# Mutating a nanobody against a Sporosarcina STAS domain protein

The target was a STAS domain-containing protein from Sporosarcina, and the sequence used may represent just one domain of it.

Target sequence: MAGIEILDNGILIVTLRGELDNHQANQIRTHISTSIFTGQVRAIIWNLEGLGFMDSAGIGLILGRMRDLVPSNGETLILNPTPTMEKIFNFSGLGSTIRHCTVDKAIGEIGGVLHEQ

Starting binder, a 116-residue nanobody (VHH): QVQLQESGGGLVQAGGSLRLSCAASGNINSNIYVGWYRQAPGKEREFVAGILVDETLYADSVKGRFTISRDNAKNTVYLQMNSLKPEDTAVYYCAAFDIRTGDQYWGQGTQVTVSS

Modelled complex:
Amino acid sequence: MAGIEILDNGILIVTLRGELDNHQANQIRTHISTSIFTGQVRAIIWNLEGLGFMDSAGIGLILGRMRDLVPSNGETLILNPTPTMEKIFNFSGLGSTIRHCTVDKAIGEIGGVLHEQ
Amino acid sequence: QVQLQESGGGLVQAGGSLRLSCAASGNINSNIYVGWYRQAPGKEREFVAGILVDETLYADSVKGRFTISRDNAKNTVYLQMNSLKPEDTAVYYCAAFDIRTGDQYWGQGTQVTVSS
Repeated sequence: MAGIEILDNGILIVTLRGELDNHQANQIRTHISTSIFTGQVRAIIWNLEGLGFMDSAGIGLILGRMRDLVPSNGETLILNPTPTMEKIFNFSGLGSTIRHCTVDKAIGEIGGVLHEQ
Repeated sequence: QVQLQESGGGLVQAGGSLRLSCAASGNINSNIYVGWYRQAPGKEREFVAGILVDETLYADSVKGRFTISRDNAKNTVYLQMNSLKPEDTAVYYCAAFDIRTGDQYWGQGTQVTVSS
């Protein structure tokens, strides 16, 4: 399903697996949005490696949380989308957020960016 | 298949406003992402704004000035453009993406010209 882990440096790792229904997406949305608005989260890594299909609920979850991060200049990385998902993200103007790498490498990349802020 | 027709472009003075419309022939349901893109002469096409269900996204260059919205009854997506600048001069394209099939549909574009 979904795994959520927040690191001490404010990086949130969201792992999506299988399929994500609207109910699960709404629960995740509320939790992440609250963490952003209270200042607990400064960056999100979306790990999509285990996700075979993404519908409008999943895409909306990601888009909305990227929007929530804008006031704090927060960073987003989207890891290992399928080619179909990558097309969706590129079409939405999010191509620069895509990485094909491990979660650990993504953490290192964002950690460097957050330190420079 | 979705067919898209843009309207509302034209010539406007800097600081002015325009509202672009994107009328769709097919139903814009919860699986259809609709976006506005623009292309100035000699430049690459760039993302402006997008909407999927209730979620919106804006390019940094237009945040606070442009608003994307949807009227489901009219099967139409709008781009309200306020505080226009000469840099906003471009052909504006409406596009739809079916997130289930990966199919993309593009309008033919509408010219927006912002004079100083």

The modelled site on the target was mostly helical, taking in residues from S56 to V70 and from T84 to L94, with D55 and G93 in loops. Numbering is sequential along each chain and follows no antibody scheme. All structures were generated by modelling, and every effect on binding was predicted from them rather than measured.

## 1. Y33L/F97Y

The first variant replaced the binder's Y33 in CDR1 with leucine and added a hydroxyl to F97 in CDR3. The starting design had no reliable placement on the target, so neither old residue had assignable contacts. The variant scored level with the start and was not kept. Its placement was also uncertain, leaving no contacts to interpret.

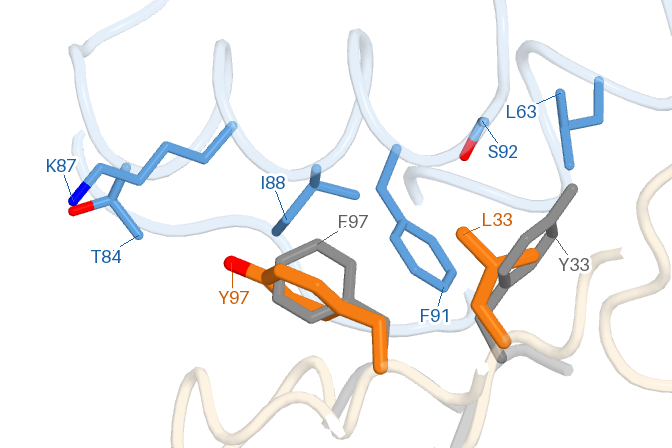
Y33L/F97Y is shown with target L63, K87, I88, F91 and S92, with old side chains in gray, new ones in orange and target residues in blue. The close-ups each come from a single predicted structure, whose polar contacts are dashed; some don't hold up in repeat predictions, and the text doesn't count them.

## 2. Y33I/F97R

The same two aromatic residues of the starting design, still without known partners, became a branched isoleucine and a positively charged arginine. The predicted effect was negative, and the pair was dropped. The model again settled on no dependable binding mode, and neither mutation could be blamed individually.

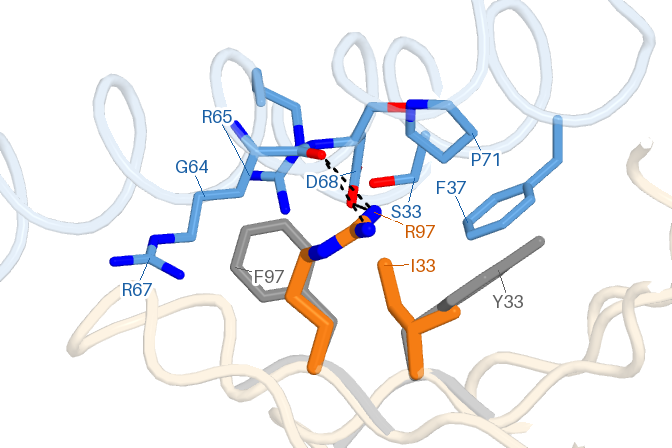
Y33I/F97R is shown with the old binder laid onto the new pose, beside target S33, F37, G64, R65, R67, D68 and P71.

## 3. S30H

The binder's S30, a small polar CDR1 residue whose contacts were likewise undefined, became a bulkier histidine. This variant scored below the start, so serine stayed. With its position on the target unresolved, the structure offered no explanation.

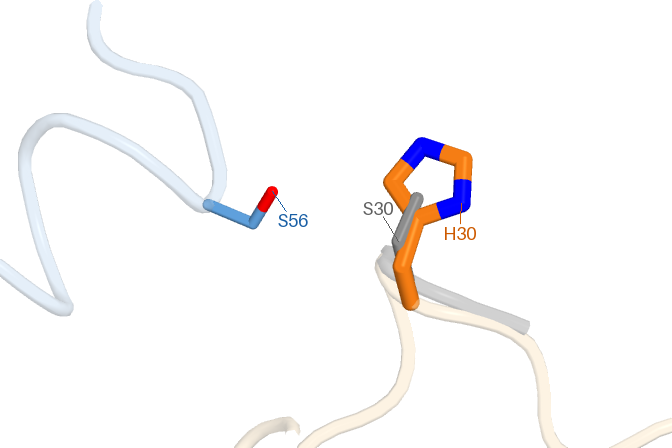
S30H is shown with target S56.

## 4. F97L/Q104E

In CDR3, the ring of F97 gave way to a smaller leucine, and neutral Q104 became a negatively charged glutamate. Neither old residue had trustworthy contacts. The pair was predicted to be helpful, and this variant became the best design so far.

The nanobody now had a well-defined pose. Its L97 rested against target I88 and F91, while E104 lay against target K87 and F91 and formed a salt bridge with the lysine. Matching a nonpolar patch and a neighbouring charge probably helped to anchor CDR3, though the contributions of the two mutations were not separated.

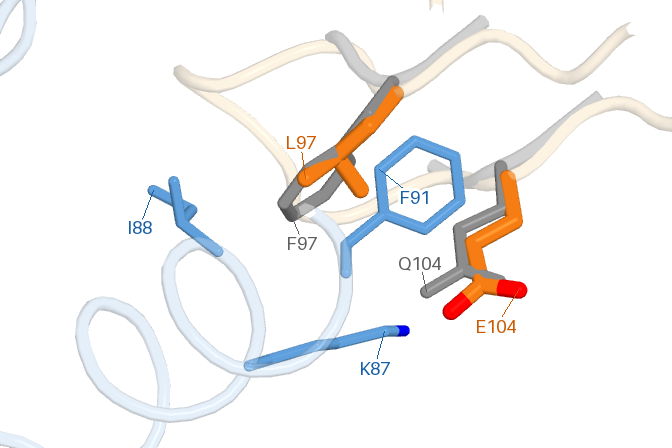
F97L/Q104E is shown with target K87, I88 and F91.

## 5. E55L/T56D

This pair shifted a negative charge one position along CDR2. The binder's E55 had formed salt bridges with target R29 and R67 and touched G60, while its T56 only grazed R67. The change was predicted to be harmless but brought no gain, and it was not kept.

The new L55 contacted target G60, L63 and G64, and D56 made a salt bridge and a backbone hydrogen bond with R67. Binder L57 also reached target L63. These additions may have offset the loss of the glutamate.

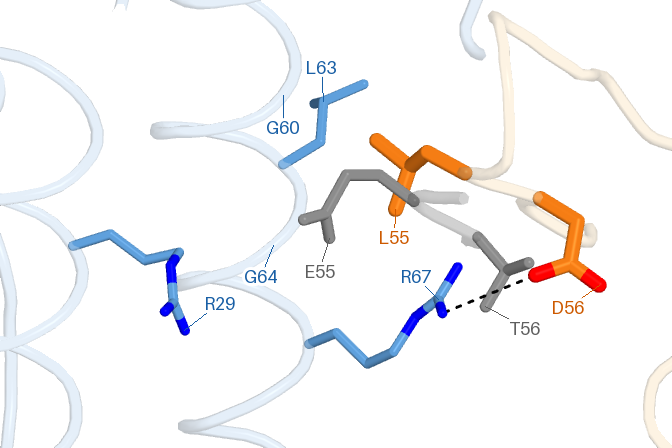
E55L/T56D is shown with target R29, G60, L63, G64 and R67.

## 6. I99P

Proline replaced I99 in CDR3, which had sat against target D55, S56, I59 and I88. The variant scored about the same as the best design so far, and isoleucine was retained.

Of those partners, P99 kept only I59. However, binder N31 now touched and hydrogen-bonded to target S56, and binder L57 met target L63, so contacts elsewhere may have compensated.

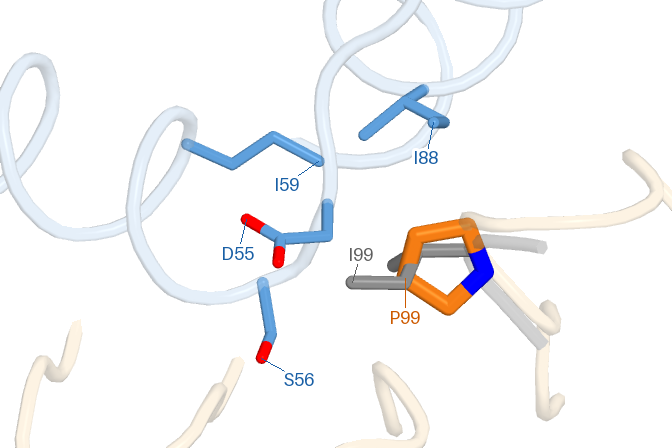
I99P is shown with target D55, S56, I59 and I88.

## 7. G102S

G102 in CDR3, which made a backbone hydrogen bond to target K87, became serine. The predicted effect was neutral, and the mutation was set aside.

S102 kept the bond and added some packing against K87, while binder Y33 gained a hydrogen bond to the backbone of target S92. Apparently these additions were too small to matter.

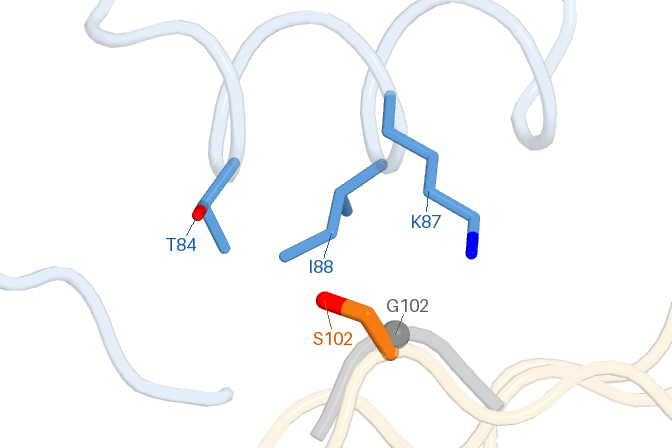
G102S is shown with target T84, K87 and I88.

## 8. G102L

The same glycine, tied to target K87 only through its backbone, was next changed to leucine. This variant scored above the best design so far and replaced it.

L102 preserved the hydrogen bond and spread across target T84, K87 and I88. The bond from binder Y33 to target S92 appeared again, but it had brought no gain in the serine variant. The likelier cause was leucine's larger nonpolar side chain, which can cover an isoleucine, a threonine methyl group and the hydrocarbon stem of a lysine.

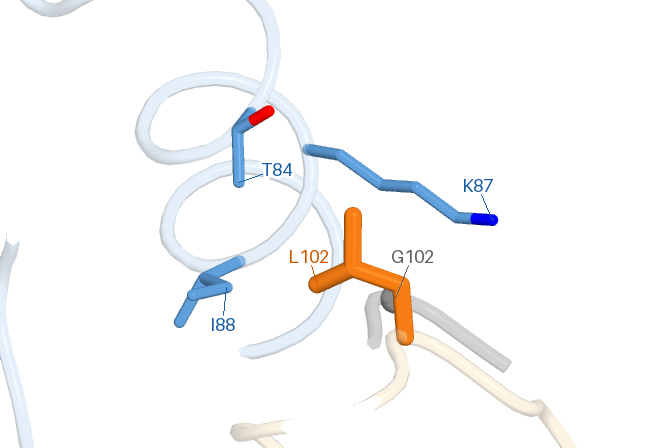
G102L is shown with target T84, K87 and I88.

## 9. Y33D/L97F

Aspartate replaced binder Y33, which had leaned on target F91 and S92 and hydrogen-bonded to the S92 backbone. Binder L97, in contact with target I88 and F91, reverted to phenylalanine. Together the mutations were predicted to be harmful, and both were discarded.

D33 hardly reached F91, whereas F97 touched target K87, I88 and F91. CDR2 contacts also shifted: binder L52 left target S56 and gained L63 and S92, and binder V53 picked up S56. A charge beside a nonpolar patch may have been costly, or the ring at 97 may have fitted poorly; this variant could not distinguish the two.

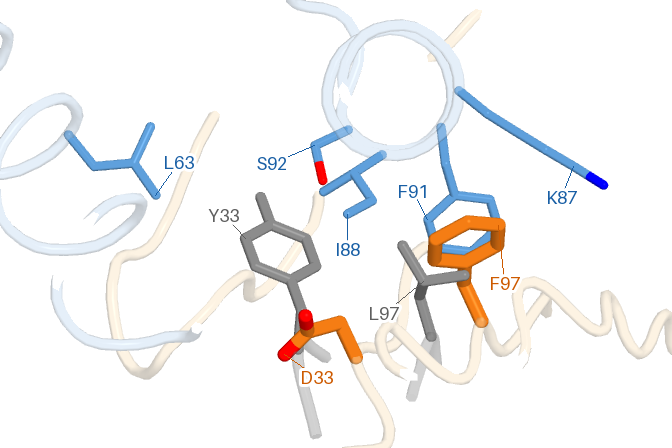
Y33D/L97F is shown with target L63, K87, I88, F91 and S92.

## 10. Y33L

Binder Y33, with the same packing against target F91 and S92 and the same hydrogen bond, was now mutated alone to leucine. The predicted effect was positive, and Y33L was carried forward.

L33 touched only F91. Binder L57 gained contact with target S92, while framework W106 lost its contact with F91. The contacts did not readily explain the gain, although a compact nonpolar residue may have fitted more easily among the neighbours present in this design.

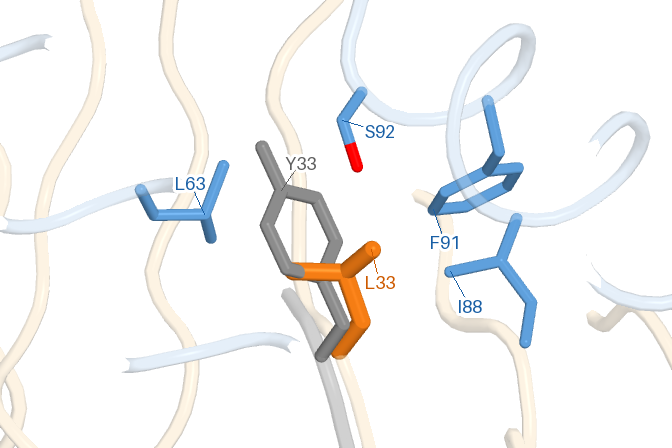
Y33L is shown with target L63, I88, F91 and S92.

## 11. A96Q

A96 in CDR3, which only brushed target F91, became the longer, polar glutamine. No appreciable change was predicted, and alanine stayed. Q96 made equally marginal contact, suggesting that this side chain had little access to the target.

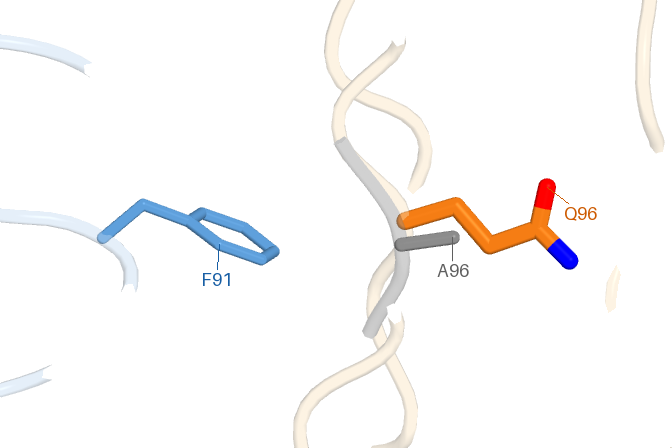
A96Q is shown with target F91.

## 12. L97Y/I99V

Binder L97, which lay on target I88 and F91, was enlarged to tyrosine, and binder I99, which met target S56, I59 and I88, was shortened to valine. The variant scored far below the best design so far and was rejected.

The nanobody could no longer be placed reliably. Because position 99 had tolerated proline, suspicion fell on the bulky, hydroxyl-bearing ring at 97, but neither mutation was tested alone.

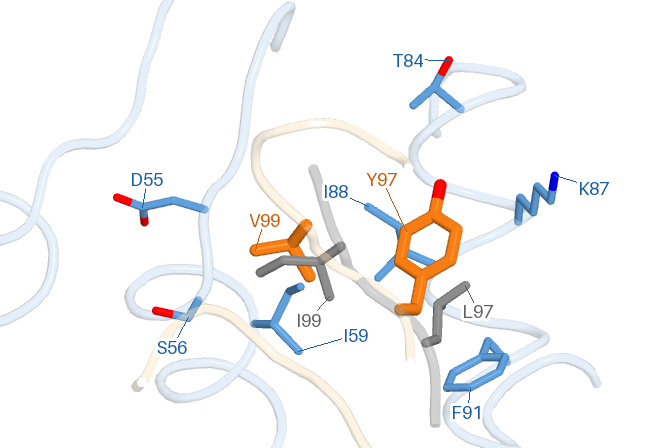
L97Y/I99V is shown with target D55, S56, I59, T84, K87, I88 and F91.

## 13. E55L

Leucine was tried at binder position 55 again, this time without T56D. In the best design so far, E55 lay against target G60 and L63 and formed a salt bridge with R67. The mutation was predicted to be harmful, so glutamate remained.

L55 kept the packing but lost the salt bridge. The backbone hydrogen bond from binder S30 to target S56 also disappeared, and binder L57 traded target S92 and L94 for L63. The penalty may have come from this wider disturbance as well as from the unpaired arginine.

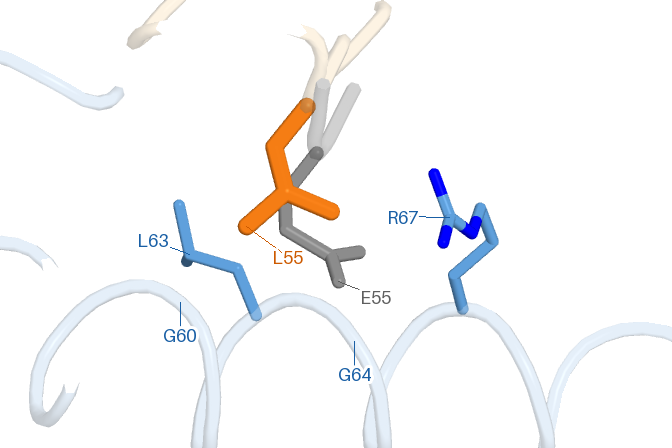
E55L is shown with target G60, L63, G64 and R67.

## 14. E55S

The same glutamate, with its contacts to target G60, L63 and R67, was cut back to serine. This variant scored on a par with the best design so far and was not adopted.

S55 touched only target L63, which binder L57 also reached, and nothing was lost elsewhere. The salt bridge therefore seemed dispensable. Leucine's cost more plausibly reflected the disturbed neighbouring contacts, or a nonpolar group near R67 with no adjacent aspartate to compensate.

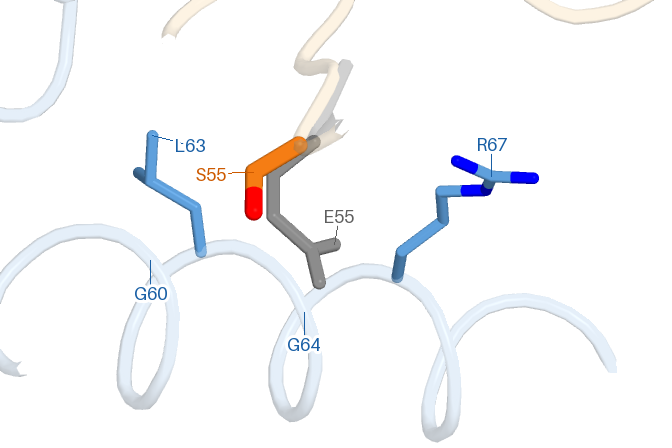
E55S is shown with target G60, L63, G64 and R67.

## 15. L102I

Binder L102, which covered target T84, K87 and I88 and made a backbone hydrogen bond to K87, was swapped for its isomer. The predicted effect was negligible, and leucine was kept.

I102 touched the same residues without the hydrogen bond. This supported the idea that nonpolar coverage was what mattered most here.

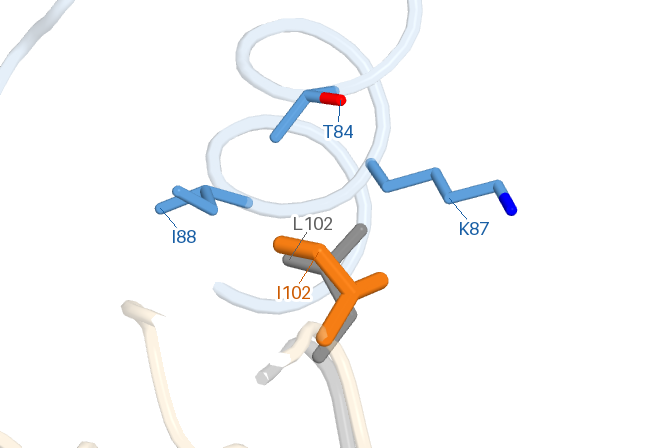
L102I is shown with target T84, K87 and I88.

## 16. L33Y/L57N

Binder L33, which touched target F91, returned to tyrosine. In CDR2, L57, which rested on target S92 and L94, became asparagine. The combination scored above the best design so far, and both mutations were kept.

Y33 contacted F91 and S92, and binder W106 regained F91. N57 lay against target L63 and hydrogen-bonded to the S92 backbone, as Y33 had done earlier. Since leucine had been preferred at 33 while L57 was present, the two positions may be coupled, with asparagine satisfying the backbone and tyrosine supplying packing. L57N was not tested alone, so this remained an inference.

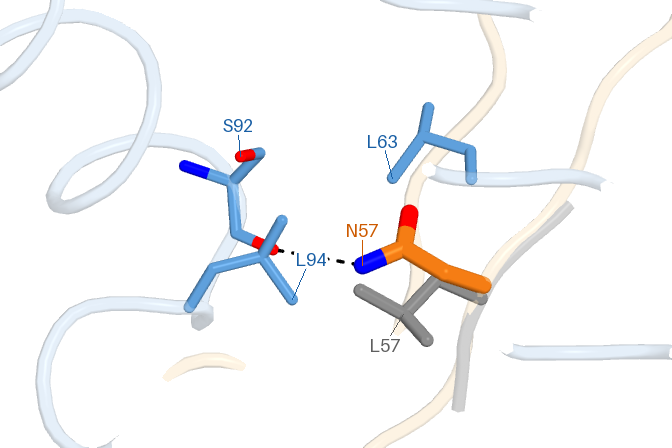
L57N is shown with target L63, S92 and L94.

## The final design

Variant 16 was the best overall. It differed from the start by L57N/F97L/G102L/Q104E, scored far above it and had a confidently predicted interface.

Final sequence: QVQLQESGGGLVQAGGSLRLSCAASGNINSNIYVGWYRQAPGKEREFVAGILVDETNYADSVKGRFTISRDNAKNTVYLQMNSLKPEDTAVYYCAALDIRTLDEYWGQGTQVTVSS

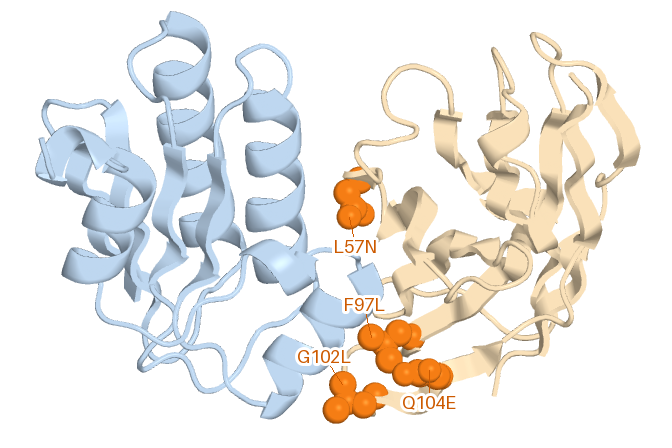
The whole final complex is shown with the target in pale blue, the binder in pale orange and the side chains that differ from the start as orange spheres.

## What this target wants from a binder

The predictions favored nonpolar coverage of target I88 and F91. Binder L97 touched both, I99 bridged from I88 to I59, and Y33, A95, E104 and framework Y37 and W106 gathered around F91. At binder position 102, leucine or isoleucine was preferable to glycine or serine. Binder F47 and L52 extended the packing to target G93 and I59, respectively.

Around this patch, the favored design supplied polar partners: binder E104 paired with target K87, N57 and Y37 bonded to the backbones of target S92 and F91, and S30 made a backbone hydrogen bond to target S56. Binder position 55 accepted glutamate or serine, and position 33 did well as leucine alongside L57 or as tyrosine alongside N57.

The predictions disfavored leucine at binder position 55 on its own and, in the poorly placed starting design, histidine at 30. They also argued against aromatic residues or arginine at 97, aspartate or isoleucine at 33 and valine at 99, though that evidence came only from paired mutations.